A phenylalanine sits on a loop beside a helical surface, with an isoleucine next to it and charged side chains on either flank. It marks the site we are studying on an archaeal restriction endonuclease type IV Mrr domain-containing protein, and our binder is a nanobody. All structures and binding outcomes here come from computational prediction, and none has been measured.

The target, possibly one domain of the full protein: MPFARDVQADFEKRVVSYLERRGYRIFDDRAILKDIFGRSFKAKLVIDSNGAKYILVIKNWKRPVGVNVLARYDIILQRLLHSSHLKPNIRGIIIAAPSFSYSAIAYSERVKNYGIIMMLIDSRQIG

The starting nanobody: DVQLVESGGGLVQPGGSLRLSCAASESISGLPVLAWYRQGPGEQRELVAVITSVGQTDYADSVKGRFTISRDNAKNMVYLLMSNLRPEDTAVYYCNRLRGGPWGQGTQVTVSS

Here is the predicted structure of the unmutated complex.
Amino acid sequence: MPFARDVQADFEKRVVSYLERRGYRIFDDRAILKDIFGRSFKAKLVIDSNGAKYILVIKNWKRPVGVNVLARYDIILQRLLHSSHLKPNIRGIIIAAPSFSYSAIAYSERVKNYGIIMMLIDSRQIG
Amino acid sequence: DVQLVESGGGLVQPGGSLRLSCAASESISGLPVLAWYRQGPGEQRELVAVITSVGQTDYADSVKGRFTISRDNAKNMVYLLMSNLRPEDTAVYYCNRLRGGPWGQGTQVTVSS
């Protein structure tokens, strides 16, 4: 479809506007981070008014985002919590259209017991 | 704390196979990520493989395609199937949570002709 890129860009603009209204701002739009095995990847980082940093993950899919996405970012966040550069306050914000599966929501709650915070925000919440 | 005990190491020839086992003292079903590490002679401990509670895996490039991590939550076991072993795979292998916890004694794998 010739409009798939435009749909994604429009969704991302809505997400950024939502986050800015909530006191977040872009900290680094093109951060270079390393995964658990040291491979480099690009990420968007946002920062809240208290200085906590978040990896911003935006998924605009046709079906609910499943647990596999959360498990991937759990691994990434665990690596970053050992890094001195981002301090122990690094967290995740995952914004998905249309929503998250029940298993994804349950996963996010379980990993809190291990200090992994992933805020889940679906398209109904961003307007 | 979950105690993890490694076993299954041994002496094998290059090209051989071994399956390592890791027995947990408590249920692992709620642990989001489990891992195998290894430490060769004079080297630092390095991450080899990870597996999530939902079965997603990833591997160090040096072992990808040769090693397979798996977990059996019902039996509280984590496994590492190693095939096409090379002398550089010689190390003590450890199972642990991705974010630390007490290390077990490990299990020695020696690949030598």
């Amino acid at each position: 479809m010739p409009f798939a890129r435009d749909v994604q860009a429009d969704f991302e603009k809505r997400v950024v506007s939502y986050l800015e209204r909530r006191g977040y701002r872009i900290f680094d739009d093109r951060a270079i981070l390393k995964d658990i095995f040291g491979r480099s990847f690009k990420a968007k980082l946002v920062i809240d008014s208290n200085g906590a940093k978040y990896i911003l993950v935006i998924k605009n899919w046709k079906r609910p985002v499943g647990v596999n996405v959360l498990a991937r970012y759990d691994i990434i966040l665990q690596r970053l919590l050992h890094s001195s550069h981002l301090k122990p306050n690094i967290r995740g914000i995952i914004i998905a259209a249309p929503s998250f599966s029940y298993s994804a929501i349950a996963y996010s709650e379980r990993v809190k017991n291990y200090g992994i915070i992933m805020m889940l925000i679906d398209s109904r919440q961003i307007g | 704390d979950v105690q993890l005990v490694e076993s299954g190491g041994g002496l094998v020839q290059p090209g051989g196979s071994l399956r390592l086992s890791c027995a947990a003292s408590e249920s692992i079903s709620g642990l989001p990520v489990l891992a195998w590490y290894r430490q060769g002679p004079g080297e630092q401990r390095e991450l080899v493989a990870v597996i999530t509670s939902v079965g997603q895996t990833d591997y160090a490039d040096s072992v990808k395609g040769r090693f397979t991590i798996s977990r059996d939550n019902a039996k509280n076991m984590v496994y590492l199937l190693m095939s096409n072993l090379r002398p550089e795979d010689t190390a003590v292998y450890y199972c642990n949570r991705l974010r630390g916890g007490p290390w077990g004694q490990g299990t020695q794998v020696t690949v030598s002709s």

Numbering is sequential along each chain, with no antibody scheme. That phenylalanine is the target's F37. At the start, the binder's framework and CDR2 surround it, while binder D58 and D61 form salt bridges with target R39. CDR1 rests against target Y114 and I75, and CDR3 reaches target Q78.

Q: What happens if we begin in CDR1, with L31→P and P32→N?

A: Predicted binding is improved, and both mutations are kept. L31 touches only target Y114, whereas P31 also reaches R110 and V111. N32 just grazes target Y114, and binder G30 loses its backbone hydrogen bond to it, but binder V33 gains target Q78. Moving the proline may reseat the loop, though neither mutation can be credited alone.

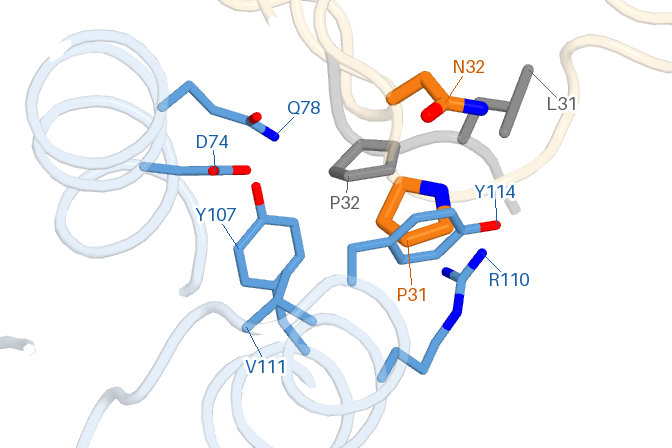
L31→P and P32→N near target R110, V111 and Y114, with old side chains gray, new ones orange and target residues blue. These views use one predicted model apiece and draw its polar contacts as dashes; a bond that most other predictions lack is treated as absent in the text.

Q: What do two aromatic rings do, Q56→Y in CDR2 and L98→W in CDR3?

A: The pair is predicted to be neutral and is not kept. Y56 adds target R72 and I75 to the glutamine's contact with A71, and W98 adds target R79 to I36 and Q78. Meanwhile binder V33, V50 and T52 each lose a contact, so gains and losses may cancel.

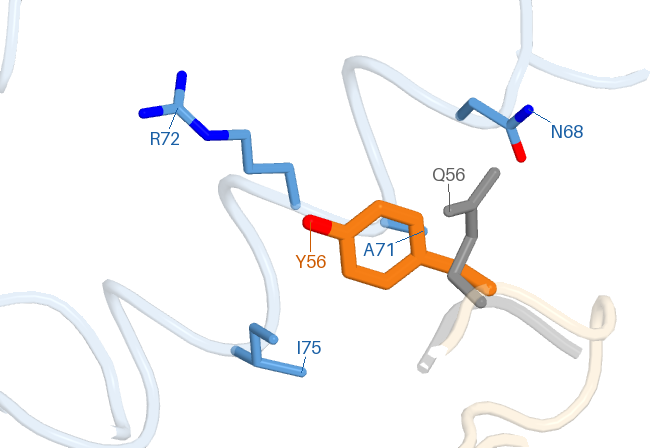
Q56→Y beside target N68, A71, R72 and I75.

Q: How does R99→F, alone in CDR3, fare?

A: It comes out ahead in the prediction and becomes the best design so far. The arginine only skims target Q78, H82 and Y114, while the phenylalanine nestles against target I36, Q78, R79 and H82. A flat, uncharged ring probably suits this patch better than a flexible positive side chain, since even polar neighbours offer carbon surfaces to lie against.

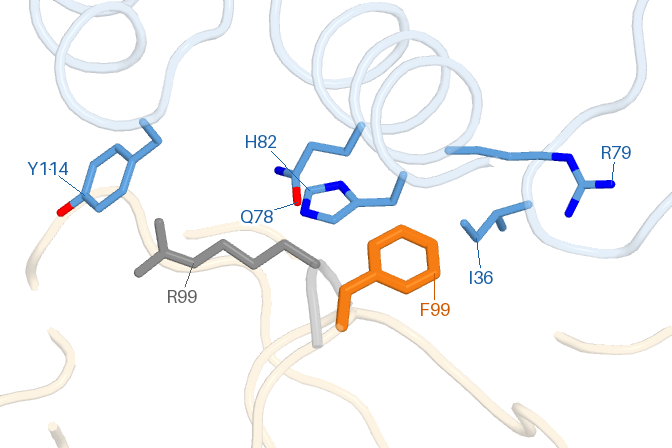
R99→F among target I36, Q78, R79 and H82.

Q: Suppose we combine V33→P in CDR1 with F99→R?

A: Predicted binding is sharply reduced, so V33 and F99 stay. R99 hydrogen-bonds to the backbone of target Y114 but gives up I36, R79 and H82. Position 33 trades target I75 for Q78. Undoing the previous gain is a likely cause, and the proline may add its own cost.

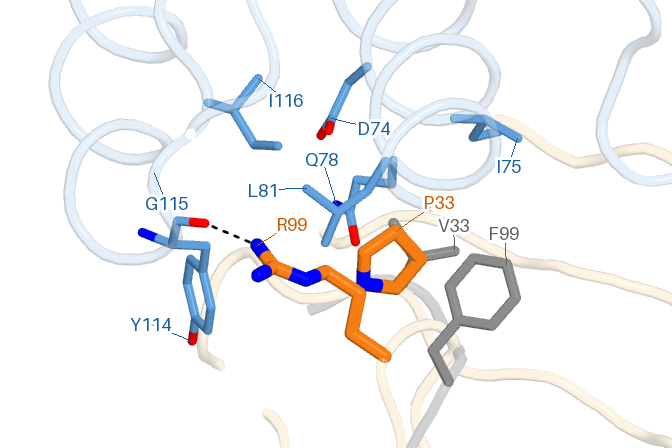
F99→R and V33→P with target I75, Q78 and Y114.

Q: What about D58→M and Y59→L in CDR2?

A: These mutations are expected to hurt, and we leave them behind. M58 lies against target I36, F37 and I75 and removes a negative charge near target D35. But the aspartate's salt bridge to target R39 goes, as does the backbone hydrogen bond from position 59. Extra hydrophobic contact apparently does not repay the looser hold on that arginine.

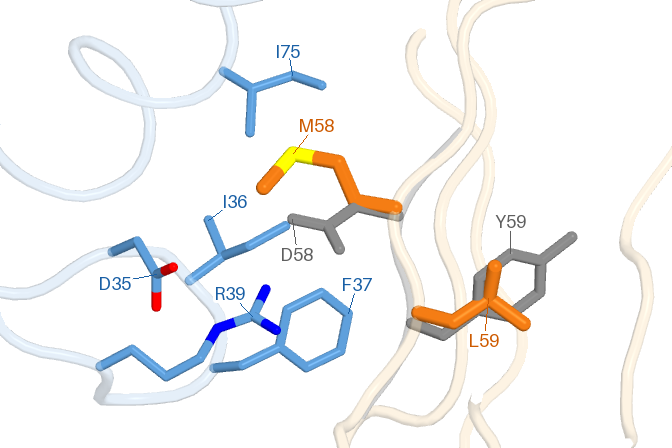
D58→M and Y59→L near target D35, F37 and R39.

Q: Where do Q56→W and F99→L take us?

A: The design comes out behind in the prediction and is dropped. W56 keeps target N68 and A71 and adds R72 and I75. L99 retains target Q78 and H82 but misses I36 and R79. The leucine may simply cover too little of the patch that the ring fills.

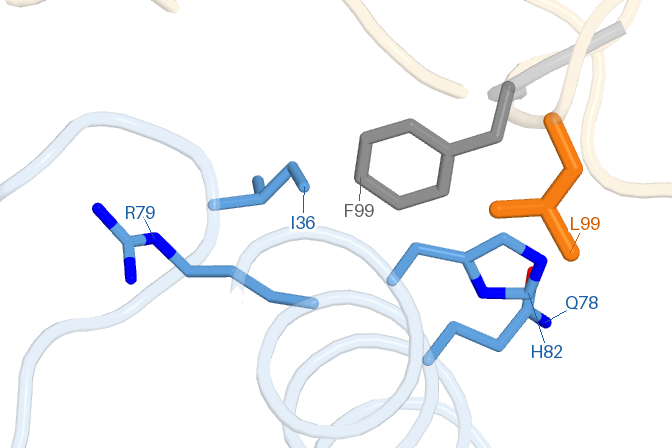
F99→L facing target I36, Q78, R79 and H82.

Q: And V54→Y in CDR2, together with L98→W?

A: The predicted effect is strongly negative, and neither is retained. Beforehand, V54 touches target V67 and Y107, and L98 touches target I36 and Q78. Afterwards the nanobody cannot be placed reliably on the target, so there are no new contacts to explain the result.

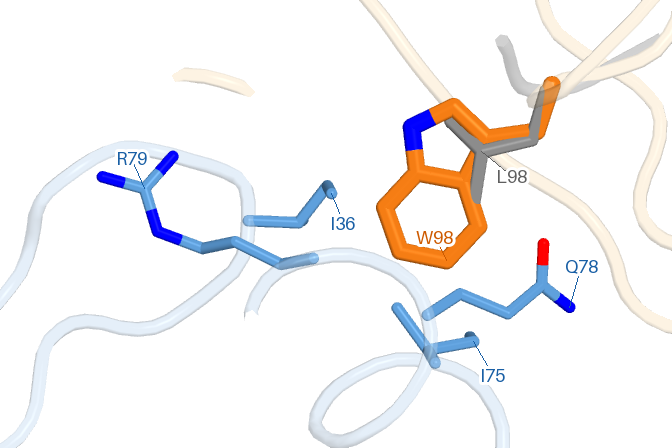
L98→W, with the variant laid onto the earlier design's pose, beside target I36, I75, Q78 and R79.

Q: What if two side chains each grow by one carbon, V54→L and D58→E?

A: This is predicted to be highly deleterious, and the best design so far stands. E58 still meets target F37 but makes no salt bridge with R39. L54 keeps target Y107 and exchanges V67 for R110, while binder P31 and T52 each lose a contact. The same charge on a longer side chain need not find the same partner, although either mutation could drive the loss.

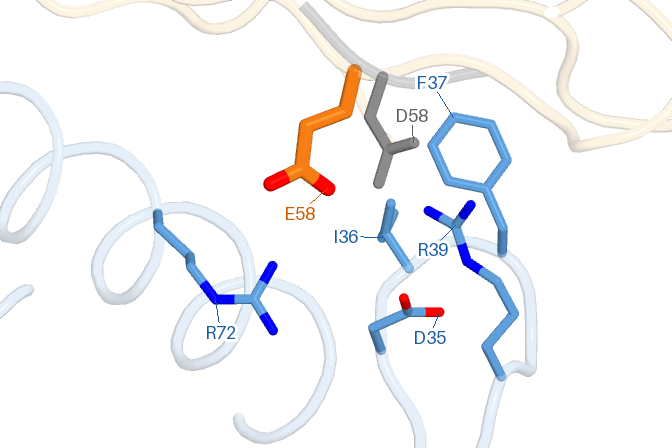
D58→E with target D35, F37 and R39.

Q: How do P31→V and F99→Y compare with the best design so far?

A: Predicted binding is essentially unchanged, so P31 and F99 remain. Y99 meets the same target residues as the phenylalanine. V31 loses target R110 and only brushes Y114, and binder V33 loses target I75. In possible compensation, binder G30 hydrogen-bonds to target Y114, and binder N32 to target D74 and Y107.

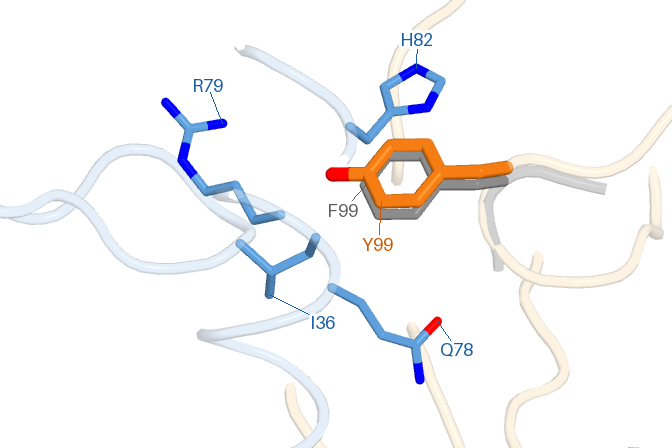
F99→Y among target I36, Q78, R79 and H82.

Q: What does V54→Y do by itself?

A: Its predicted effect is negative, so we keep the valine. The tyrosine preserves contact with target V67 and Y107 and adds a hydrogen bond to R110, so the contacts do not explain the decline. The drop is smaller than with L98→W included, which suggests that the tryptophan adds to the harm in that pair.

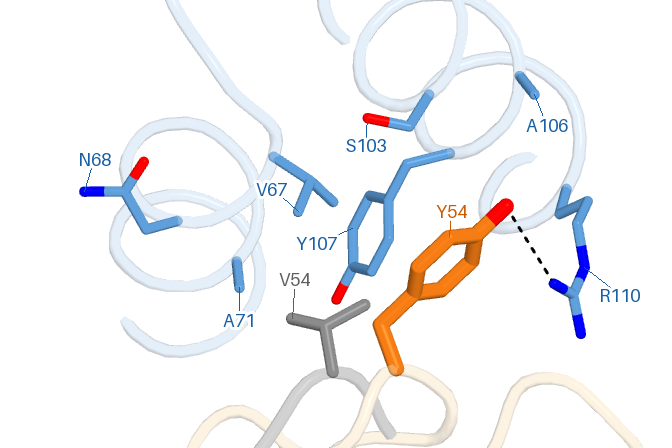
V54→Y beside target V67, Y107 and R110.

Q: Suppose we pair V33→Q with D58→M?

A: Predicted binding is reduced, and both are set aside. Q33 exchanges hydrophobic contact with target I75 for hydrogen bonds to D74 and Y114. M58 touches target F37 and I75, but the salt bridge to R39 disappears, along with the backbone hydrogen bond from the unmutated binder Y59. Perhaps D58 helps hold its neighbour's backbone in place.

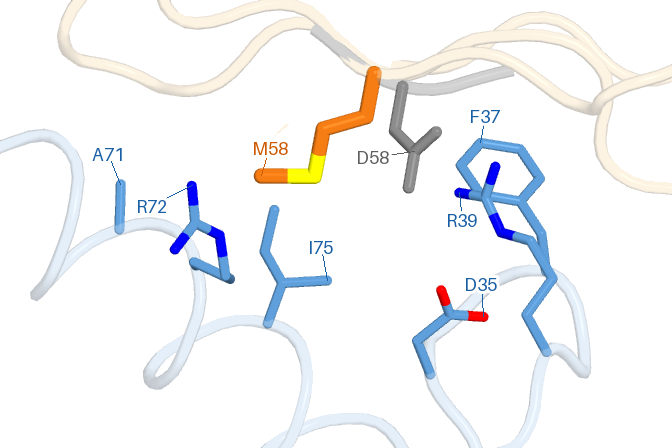
D58→M near target F37, R39 and I75.

Q: What would you expect from Q56→E and Y59→I?

A: The pair is predicted to be beneficial and is carried forward. Q56 touches target N68 and A71, whereas E56 lies against A71 and R72 and forms a salt bridge with that arginine. I59 preserves the hydrogen bond to target R39, which uses the binder's backbone. The new charge pair is the likeliest explanation, though it is not tested alone.

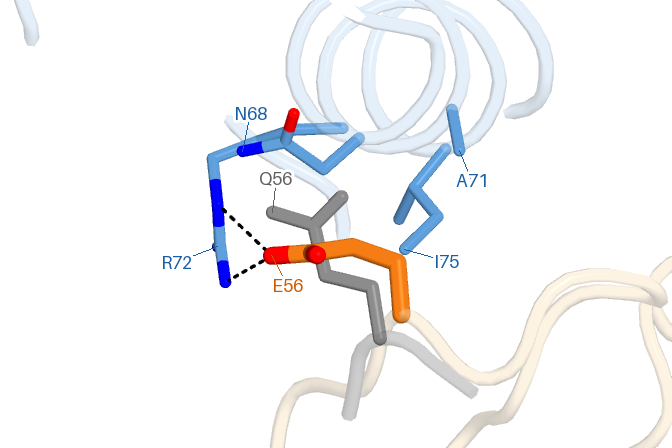
Q56→E with target N68, A71, R72 and I75.

Q: From there, what comes of D58→I and F99→N?

A: The design falls far behind in the prediction and is discarded. I58 meets target F37 and I75, but both the salt bridge and binder I59's hydrogen bond to target R39 are lost. Of the ring's partners, the small, polar N99 keeps only target H82. Weakening two regions at once may account for the size of the drop.

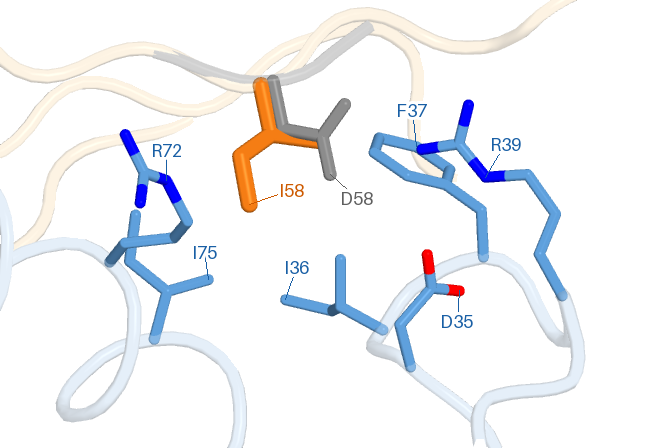
D58→I beside target D35, F37, R39 and I75.

Q: Back in CDR1, how about N32→W and V33→I?

A: They are expected to help, and both join the best design so far. N32 has no consistent partner, while W32 leans on target Y114. V33 by now only grazes target D74 and Q78, whereas I33 sits against D74, I75 and Q78. Larger hydrophobic side chains seem to close a gap here, and we cannot separate their shares.

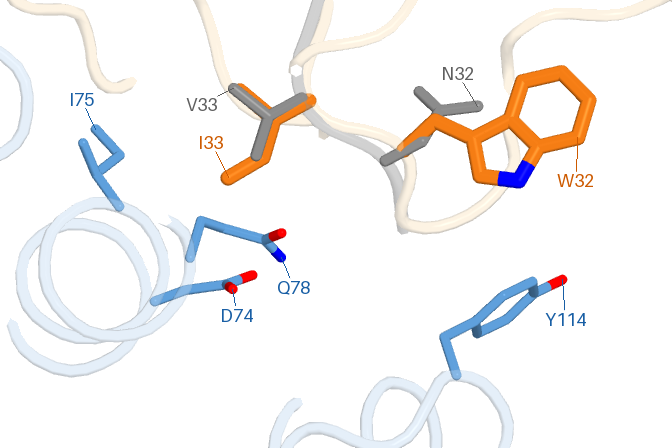
V33→I and N32→W with target D74, I75, Q78 and Y114.

Q: What happens to CDR3 with L98→K and F99→W?

A: Predicted binding is greatly reduced, so L98 and F99 stay. K98 loses target I36 and Q78 and finds no lasting replacement, perhaps because a positive charge is unwelcome near target R79. W99 keeps target Q78, R79 and H82 and hydrogen-bonds to Q78, but it too loses I36.

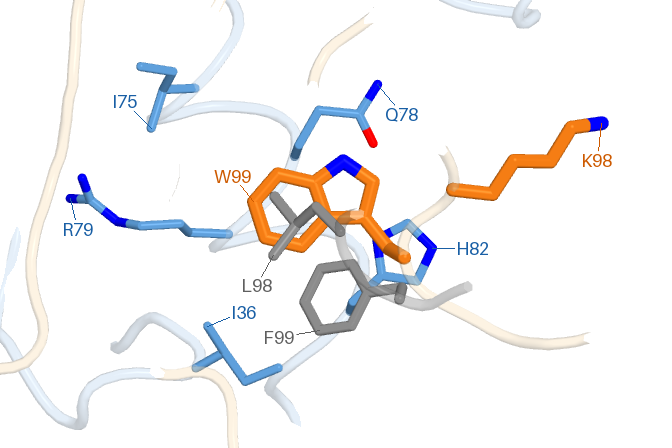
F99→W and L98→K near target I36, Q78, R79 and H82.

Q: And two amides in CDR2, T52→N and E56→Q?

A: The predicted effect is negative, and neither is adopted. T52 rests on target A71 and I75; N52 keeps I75 and hydrogen-bonds to the backbone of A71. Q56 makes hydrogen bonds to the target backbone but cannot form the salt bridge with R72, and binder V54 shifts from target Y107 to A71. This fits a role for the charge at position 56 without proving it.

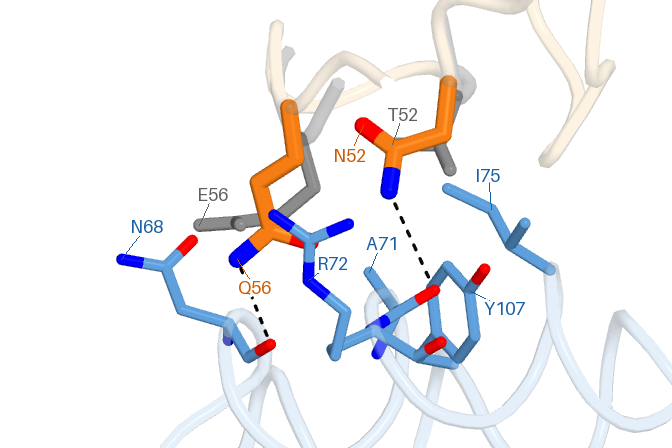
E56→Q and T52→N beside target N68, A71, R72 and I75.

The best design overall carries L31→P, P32→W (by way of asparagine), V33→I, Q56→E, Y59→I and R99→F. It comes out far ahead of the starting nanobody in the prediction, and its interface is modelled with confidence.

Its sequence: DVQLVESGGGLVQPGGSLRLSCAASESISGPWILAWYRQGPGEQRELVAVITSVGETDIADSVKGRFTISRDNAKNMVYLLMSNLRPEDTAVYYCNRLFGGPWGQGTQVTVSS

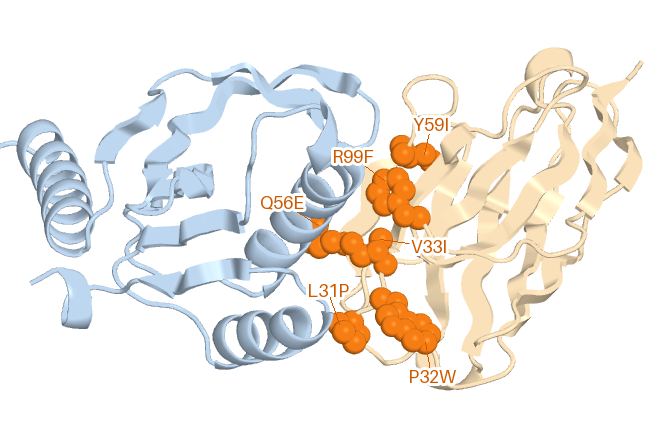
The whole final complex, with the target pale blue, the binder pale orange and the side chains that differ from the start as orange spheres.

So what does this target want from a binder? In CDR3, the predictions favor a phenylalanine-sized ring at position 99 against target I36, Q78, R79 and H82, with leucine beside it at 98. Phenylalanine there is the only gain traced to a single mutation, and tyrosine appears tolerated. In CDR1, they favor proline at 31 and substantial hydrophobic side chains at 32 and 33, covering target Y114 and I75.

In CDR2, they favor acids matched to the target's arginines: glutamate at 56 for R72, and aspartate at 58 for R39, supported by binder D61 and the backbone of position 59. Compact T52 and V54 meet the target's helices, while framework L47 and A60 rest against target F37.

The predictions argue against enlarging binder position 54, replacing D58, putting lysine at 98, or choosing a residue at 99 that loses target I36, although most of that evidence comes from paired mutations. Added contacts alone are a poor guide, since every design that gives up a salt bridge from position 56 or 58 comes out behind in the prediction, whatever it gains elsewhere.